# Mutating a minibinder against a BF1531-like domain

The target is a BF1531-like N-terminal domain-containing protein from Bacteroidota; the sequence used may be a single domain of it.

Target sequence: MKVFSQLKKNLKQDFSALKTIKIALLGDTATQFLNQALRGTGYDRGYNLDIWEADFNQVEGQVFDPSSELYEFAPDVVVFFLSQS

Starting minibinder, 93 residues: GSRFRKLLELAVDILMEIFDIKKPSDISNVVVYVEAIDDDTVDITFEFPNGSTLTIRIEIDDDGNAYIDSVDYDDDDDDDDYDDRILVYEWNR

This is the structural model for those sequences.
């Protein structure tokens, strides 16, 4: 497979000139793998991702408090990782 | 399991493809829902600031191959969605 070998090659690139995207991750499931996947794939596509993760199950507390860490972070993109039962 | 992690990796690839199509200013204030429907199905919904939405369903079959089962745009254009299942990732052992 060529995908991971291409990712390793991309690590030699100068990422200091890349566009930064601020991403907030929130959800009712563990987000650590999603964070890692975002960072790895983002570098392959030329993004410098600045990712902030909310504590587990803090969606309402972060979203409905205008002084919360979510609003202090001021993300460009908010990602909700949700499970359906 | 490991199938679900592969599913999430493919979901991220699709997320990044959308970022590549949009200008960086167009991705400001985007809300994304990644919804695990079941162990082998994920929906990704993008809510763009202009009010349009994009919903993509990804499935992994019994052989571990990942497909985009559907894409639904809600915008002014009458663009065709993906009518056929599209192979996104061939599962490697």

The site combines a helical surface, including target Phe33 and Arg45, with a strand running through target Val78 and Leu82. The binder's first helix lies against the former, and its first strand pairs with the latter.

All structures and binding outcomes here are computed, not measured. Each candidate is built from, and compared with, the best design so far, called the parent.

## p.Glu17Lys and p.Asn29Met

Problem: Predict the consequence of p.Glu17Lys with p.Asn29Met for target engagement.

Solution: Probably weaker engagement, so the parent stays. Binder Glu17, in the first helix, forms a salt bridge with target Arg45, while loop residue Asn29 makes a backbone hydrogen bond to target Asp76. The candidate cannot be placed reliably. Lysine may repel the arginine, though either mutation could be responsible.

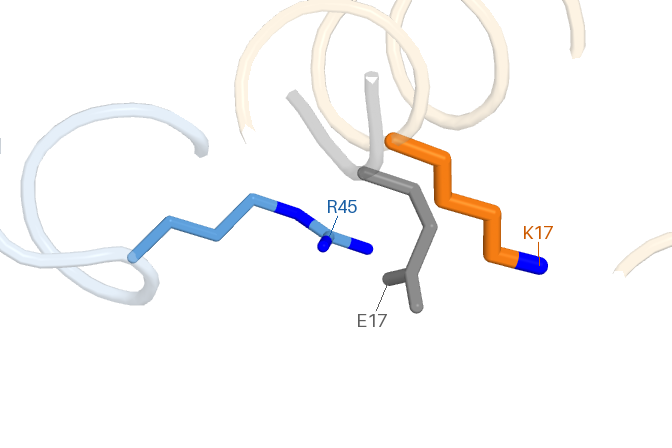
The p.Glu17Lys mutation beside target Arg45, with the old side chain gray, the new one orange and target residues blue. In every panel, a dashed line is a polar contact in that particular model; some don't hold up in repeat predictions, and the text doesn't count them.

## p.Val32Lys, p.Tyr33Gly and p.Val34Gly

Problem: For the variant with p.Val32Lys, p.Tyr33Gly and p.Val34Gly, which way does binding move?

Solution: Sharply downward, by prediction. In the parent, these strand residues rest on target Val79, Phe80 and Phe81 respectively, and both valines pair with the target's backbone. The candidate has no dependable pose and is dropped. Flexible glycines and a charge among hydrophobic neighbours plausibly undermine the pairing.

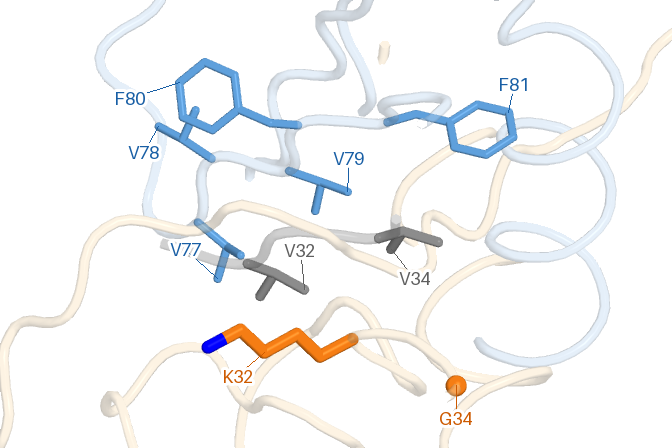
The p.Val34Gly and p.Val32Lys mutations, laid onto the parent's pose, along target Val77 to Phe81.

## p.Leu8Met and p.Asn92Ala

Problem: How does p.Leu8Met with p.Asn92Ala look for binding?

Solution: Unremarkable, with predicted binding about unchanged; the parent stays. Methionine in the first helix meets target Phe33 and Phe81 just as leucine does, a reasonable fit for another flexible hydrophobic side chain. Position 92, in the binder's second helix, makes no lasting target contact in either form.

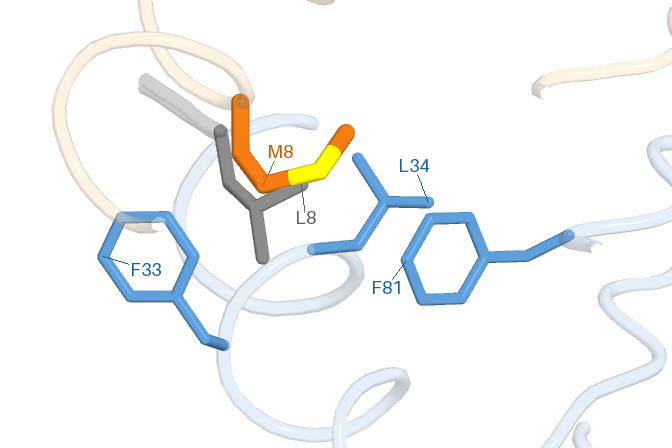
The p.Leu8Met mutation with target Phe33, Leu34 and Phe81.

## p.Leu8Tyr

Problem: Can you tell whether p.Leu8Tyr improves or worsens binding?

Solution: It is predicted to worsen it, and is rejected. Binder Leu8 nestles against target Phe33 and Phe81, whereas the tyrosine candidate finds no convincing pose. A rigid ring with a polar hydroxyl may be too much for a space that accepts methionine.

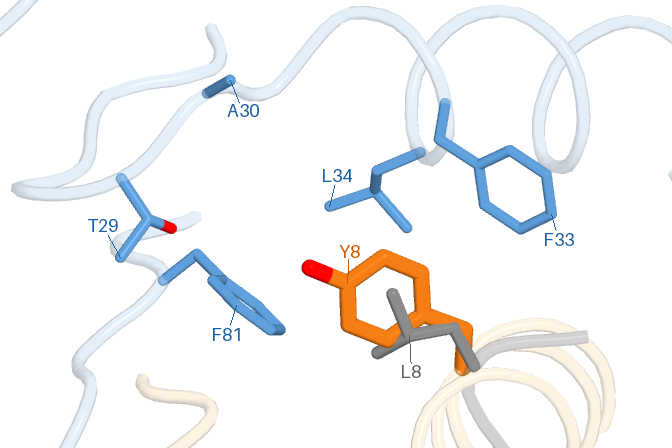
The p.Leu8Tyr mutation near target Phe33, Leu34 and Phe81.

## p.Val30Ser and p.Tyr33Phe

Problem: Is the variant with p.Val30Ser and p.Tyr33Phe an improvement or a regression?

Solution: A predicted improvement, and the new parent. At the start of the binder's strand, Ser30 keeps valine's backbone bond to target Val78 and adds contact with Val77. Binder Phe33 leans on target Phe80 as tyrosine does, so the hydroxyl appears dispensable. Binder Phe19 also reaches target Ile23. Neither mutation can be credited separately.

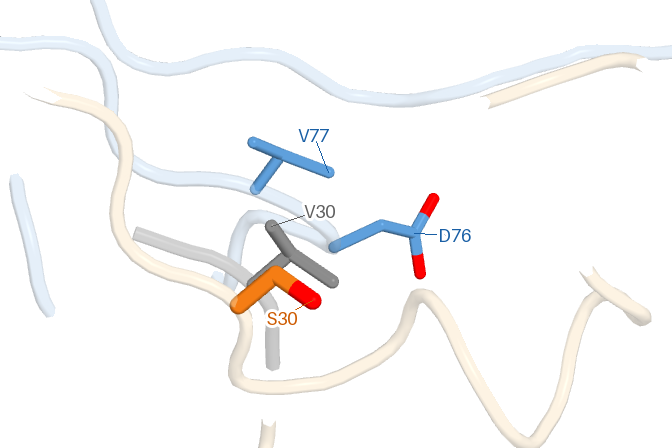
The p.Val30Ser mutation beside target Asp76 and Val77.

## p.Val12Tyr and p.Ala36Pro

Problem: Predict how p.Val12Tyr with p.Ala36Pro affects engagement.

Solution: Probably much weaker engagement; the parent stands. Binder Val12, in the helix, fits against target Ala37, Leu38 and Thr41, and Ala36, in the strand, pairs with target Leu82 and Gln84. The candidate's placement is uncertain. Tyrosine could crowd the helices, and proline lacks the backbone NH used in strand pairing.

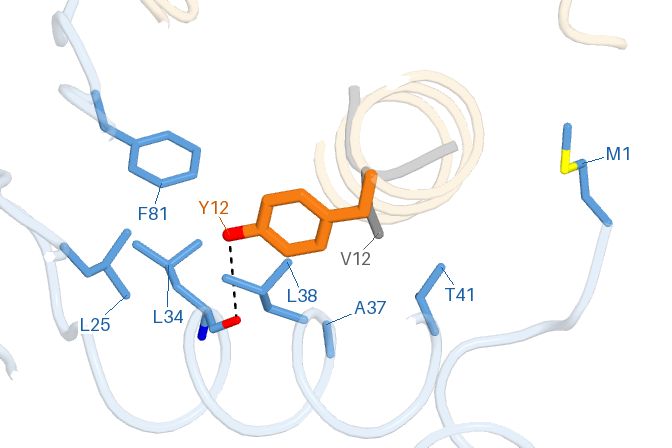
The p.Val12Tyr mutation near target Ala37, Leu38 and Thr41.

## p.Glu9Leu

Problem: For the p.Glu9Leu variant, indicate the direction of any change in binding.

Solution: Strongly upward, by prediction, making this the parent. In the binder's helix, Glu9 rests only on target Met1. Leucine keeps that contact and adds target Phe4 and Phe33, while binder Leu10 also meets Met1. Replacing a charge with hydrocarbon likely lets this hydrophobic patch be buried more favorably.

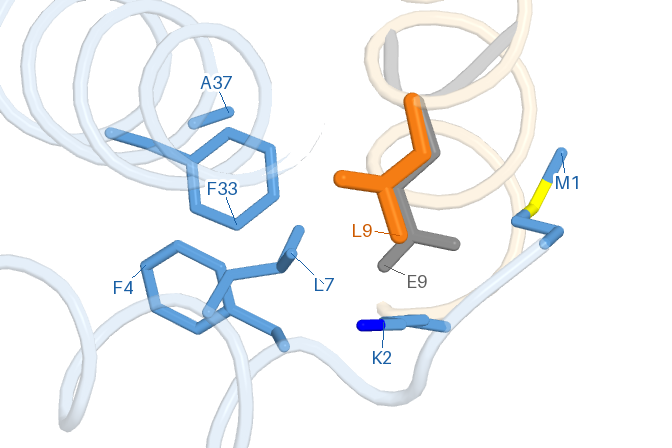
The p.Glu9Leu mutation with target Met1, Phe4 and Phe33.

## p.Val32Leu and p.Ala36Met

Problem: How does p.Val32Leu with p.Ala36Met look for binding?

Solution: Very poor; predicted binding falls steeply, and neither is kept. Both strand positions retain their backbone bonds, binder Leu32 still touches target Val79, and Met36 adds target Phe81. The contacts do not explain the decline, although leucine generally suits strands less well than valine.

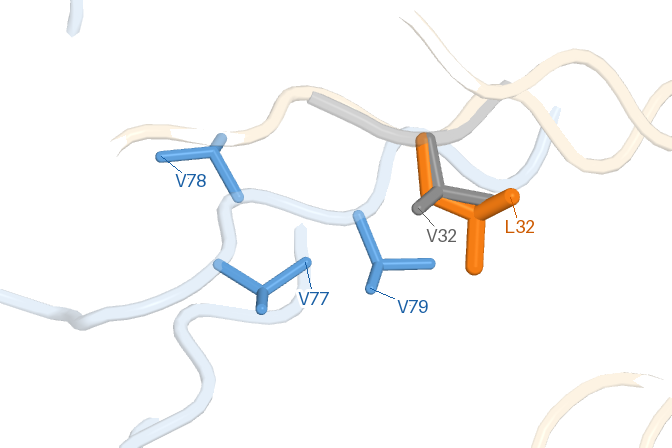
The p.Val32Leu mutation opposite target Val77, Val78 and Val79.

## p.Met16Pro

Problem: Does p.Met16Pro improve or worsen binding?

Solution: It worsens predicted binding greatly, so methionine stays. Binder Met16 lies against target Thr41, Arg45 and Leu49; proline trades Leu49 for Leu38 and Gly42. Along the same helix, binder Phe4 loses target Phe81 and Leu9 loses target Met1. Proline interrupts helical hydrogen bonding and may shift the whole segment.

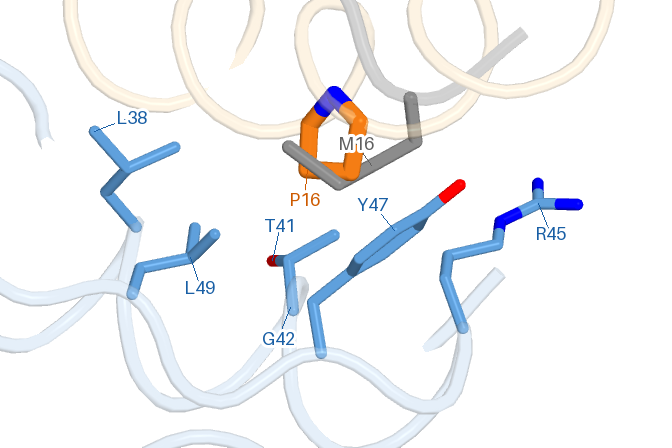
The p.Met16Pro mutation among target Leu38, Thr41, Gly42, Arg45 and Leu49.

## p.Arg5Glu and p.Lys6Gln

Problem: Is the variant with p.Arg5Glu and p.Lys6Gln an advance on the parent or a step back?

Solution: Neither; it is predicted to perform on par and is not adopted. Early in the binder's helix, glutamate contacts target Phe33 as arginine does, and position 6 only grazes target Met1 either way. Positive charge seems unnecessary here.

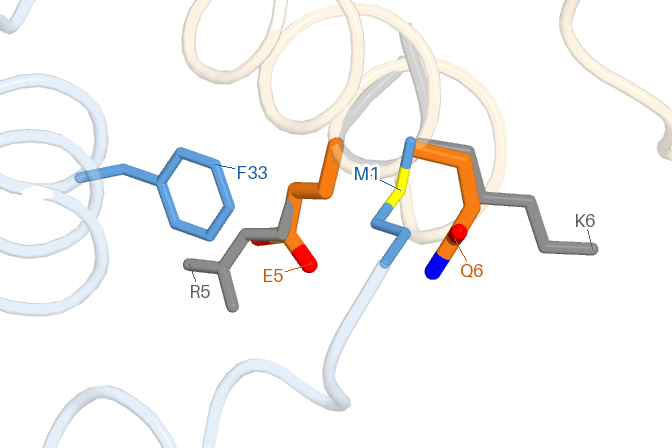
The p.Arg5Glu and p.Lys6Gln mutations near target Met1 and Phe33.

## p.Arg5Leu, p.Leu9Phe and p.Val32Ile

Problem: Predict the consequence of p.Arg5Leu, p.Leu9Phe and p.Val32Ile for engagement.

Solution: Probably far weaker engagement, leaving the parent in place. There, binder Arg5 and Leu9 share target Phe33, and Val32 covers target Val79. The candidate yields no trustworthy pose. Phenylalanine may overfill leucine's niche beside target Met1 and Phe4, but the cause is not isolated.

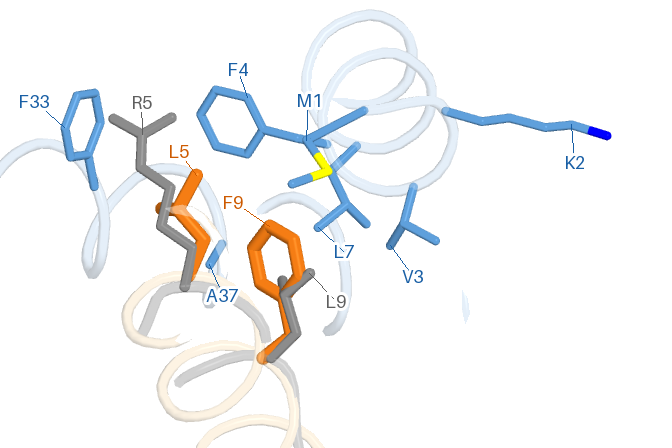
The p.Leu9Phe and p.Arg5Leu mutations near target Met1, Phe4 and Phe33.

## p.Asp20Tyr

Problem: For the p.Asp20Tyr variant, which way does binding go?

Solution: Steeply downward in the model, so aspartate stays. Binder Asp20, late in the helix, forms a salt bridge with target Arg45 and hydrogen bonds with Tyr47. Tyrosine merely brushes both, and binder Phe19 loses its packing on Tyr47. The compact carboxylate probably anchors this end of the helix in a way an uncharged ring cannot.

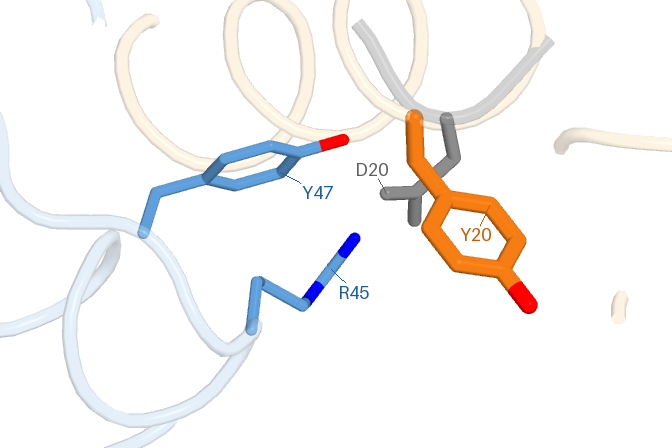
The p.Asp20Tyr mutation beside target Arg45 and Tyr47.

## p.Glu17Asp, p.Val34Ala and p.Ala36Leu

Problem: How do p.Glu17Asp, p.Val34Ala and p.Ala36Leu together look for binding?

Solution: Very poor, with much weaker binding expected; all are discarded. Binder Asp17 preserves the salt bridge to target Arg45, both strand positions keep their backbone bonds, and Ala34 still touches target Phe81. The contacts offer no clear explanation, though alanine fills less space than valine.

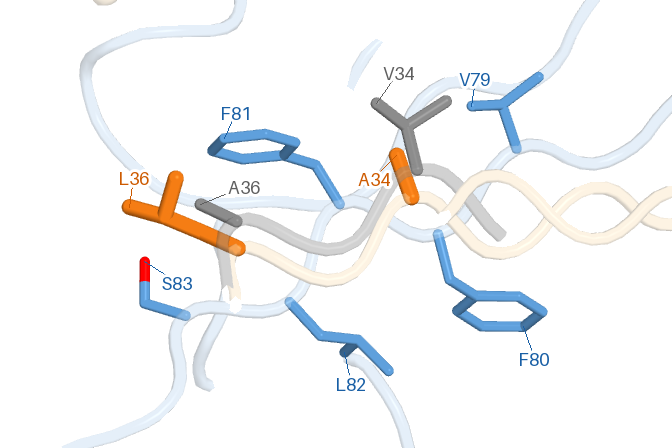
The p.Val34Ala and p.Ala36Leu mutations along target Val79 to Ser83.

## p.Met16His, p.Ser28Lys and p.Val34Ile

Problem: Can you tell whether p.Met16His, p.Ser28Lys and p.Val34Ile together improve or worsen binding?

Solution: They improve predicted binding, giving a new parent. Binder His16 keeps methionine's partners, extends to target Tyr47 and hydrogen bonds to the backbone of target Leu38 and Gly42. Binder Ile34 adds target Leu34 and Val79 to valine's contact with Phe81. Loop position 28 still only skims target Asp76. Added hydrogen bonding and fuller packing are both plausible contributors.

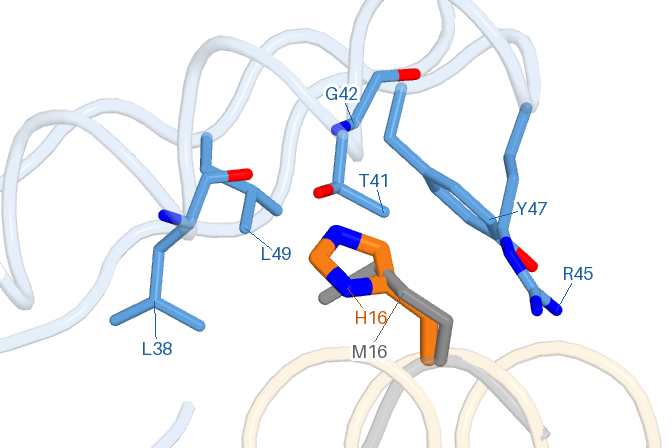
The p.Met16His mutation among target Leu38, Thr41, Gly42, Arg45, Tyr47 and Leu49.

## p.Leu8Val

Problem: In binding terms, is p.Leu8Val an improvement or a regression?

Solution: Neither; the prediction matches the parent's, and leucine stays. Valine still reaches target Phe33 and Phe81. With methionine also tolerated and tyrosine disfavored, this helix position seems to accept nonaromatic hydrophobic side chains of varying size.

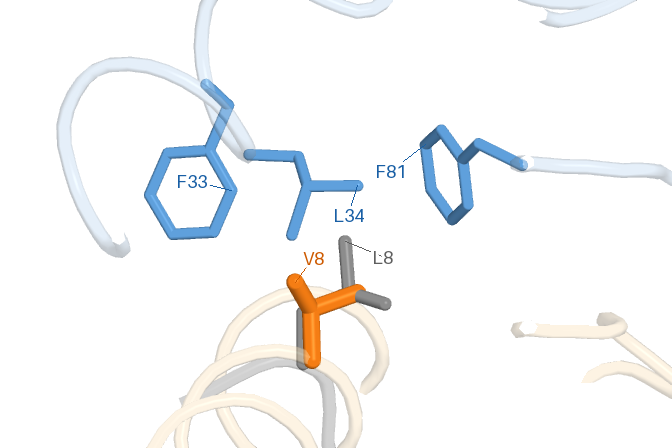
The p.Leu8Val mutation with target Phe33, Leu34 and Phe81.

## p.Leu9Arg

Problem: Predict what p.Leu9Arg does to target engagement.

Solution: Probably far weaker engagement, so it is rejected. Arginine keeps target Met1, touches Leu7 and hydrogen bonds to the backbone of Lys2, but gives up leucine's contacts with target Phe4 and Phe33. As with glutamate, a charged side chain seems a poor match for this patch.

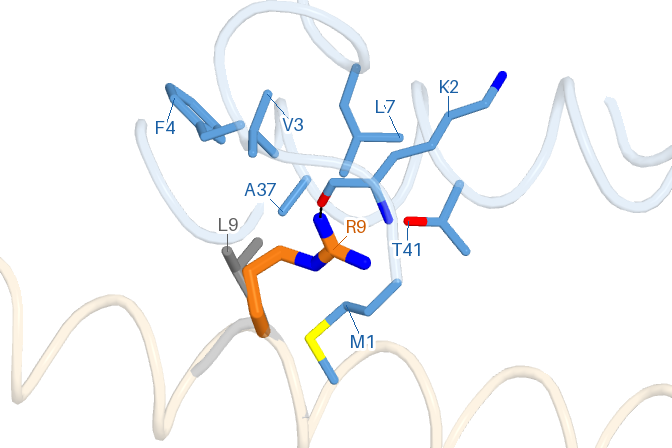
The p.Leu9Arg mutation near target Met1, Lys2, Phe4 and Leu7.

## p.Arg5Val, p.His16Trp and p.Ala36Leu

Problem: For the variant with p.Arg5Val, p.His16Trp and p.Ala36Leu, indicate the direction of any binding change.

Solution: Downward, by prediction; the parent remains. Binder Val5 retains target Phe33, and Leu36 adds target Phe81 and Ser83. Trp16 hydrogen bonds to target Thr41 but lacks histidine's bonds to the target backbone, and it contacts target Ile21 while binder Phe19 loses that partner. The larger ring may displace its neighbour, though the other mutations could contribute.

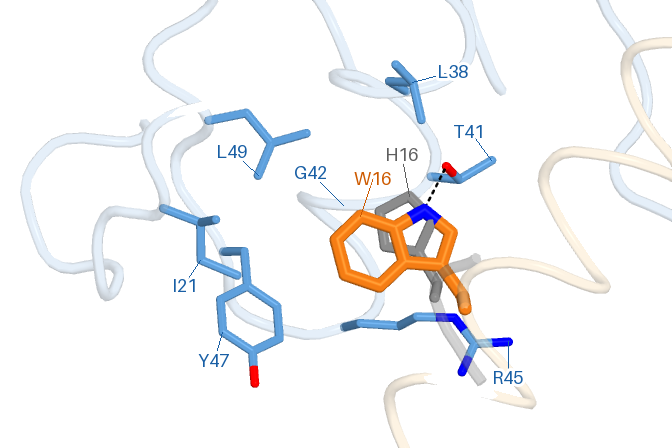
The p.His16Trp mutation among target Ile21, Thr41, Gly42, Arg45 and Tyr47.

## The resulting design

The best design carries p.Glu9Leu, p.Met16His, p.Ser28Lys, p.Val30Ser, p.Tyr33Phe and p.Val34Ile. It is predicted to bind far better than the starting design, with a confidently modelled interface.

Final sequence: GSRFRKLLLLAVDILHEIFDIKKPSDIKNSVVFIEAIDDDTVDITFEFPNGSTLTIRIEIDDDGNAYIDSVDYDDDDDDDDYDDRILVYEWNR

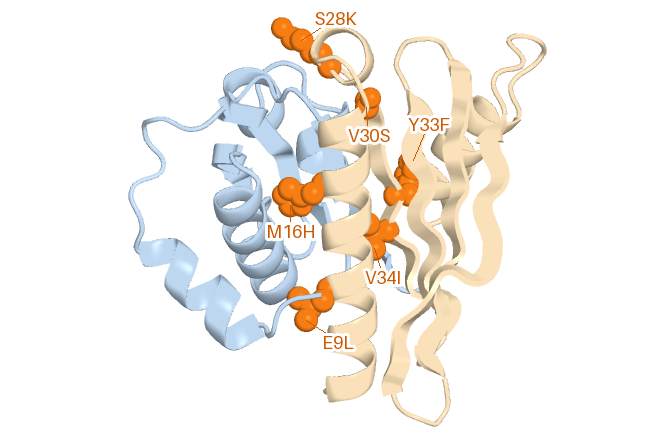
The final complex, with the target pale blue, the binder pale orange and side chains that differ from the start as orange spheres.

## What this target wants from a binder

Along the binder's helix, the predictions favor leucine at position 9, against target Met1, Phe4 and Phe33, and leucine, methionine or valine at position 8. They favor Asp20 beside target Arg45 and Tyr47. Binder Val12 and Phe19 supply further hydrophobic packing, and Glu17 another salt bridge. Histidine at 16 offers both packing and hydrogen bonds, although its apparent benefit comes alongside other mutations.

Along the strand, the predictions favor intact backbone pairing through binder positions 30, 32, 34 and 36, with Val32, Phe33 and Ile34 covering target Val79 to Phe81. Every candidate altering Val32 or Ala36 fares worse, but always with other mutations present.

The clearest things to avoid are charge at position 9, tyrosine at 8 or 20, and proline at 16. Glycine or proline in the pairing strand also looks risky, and extra contacts alone do not guarantee better predicted binding.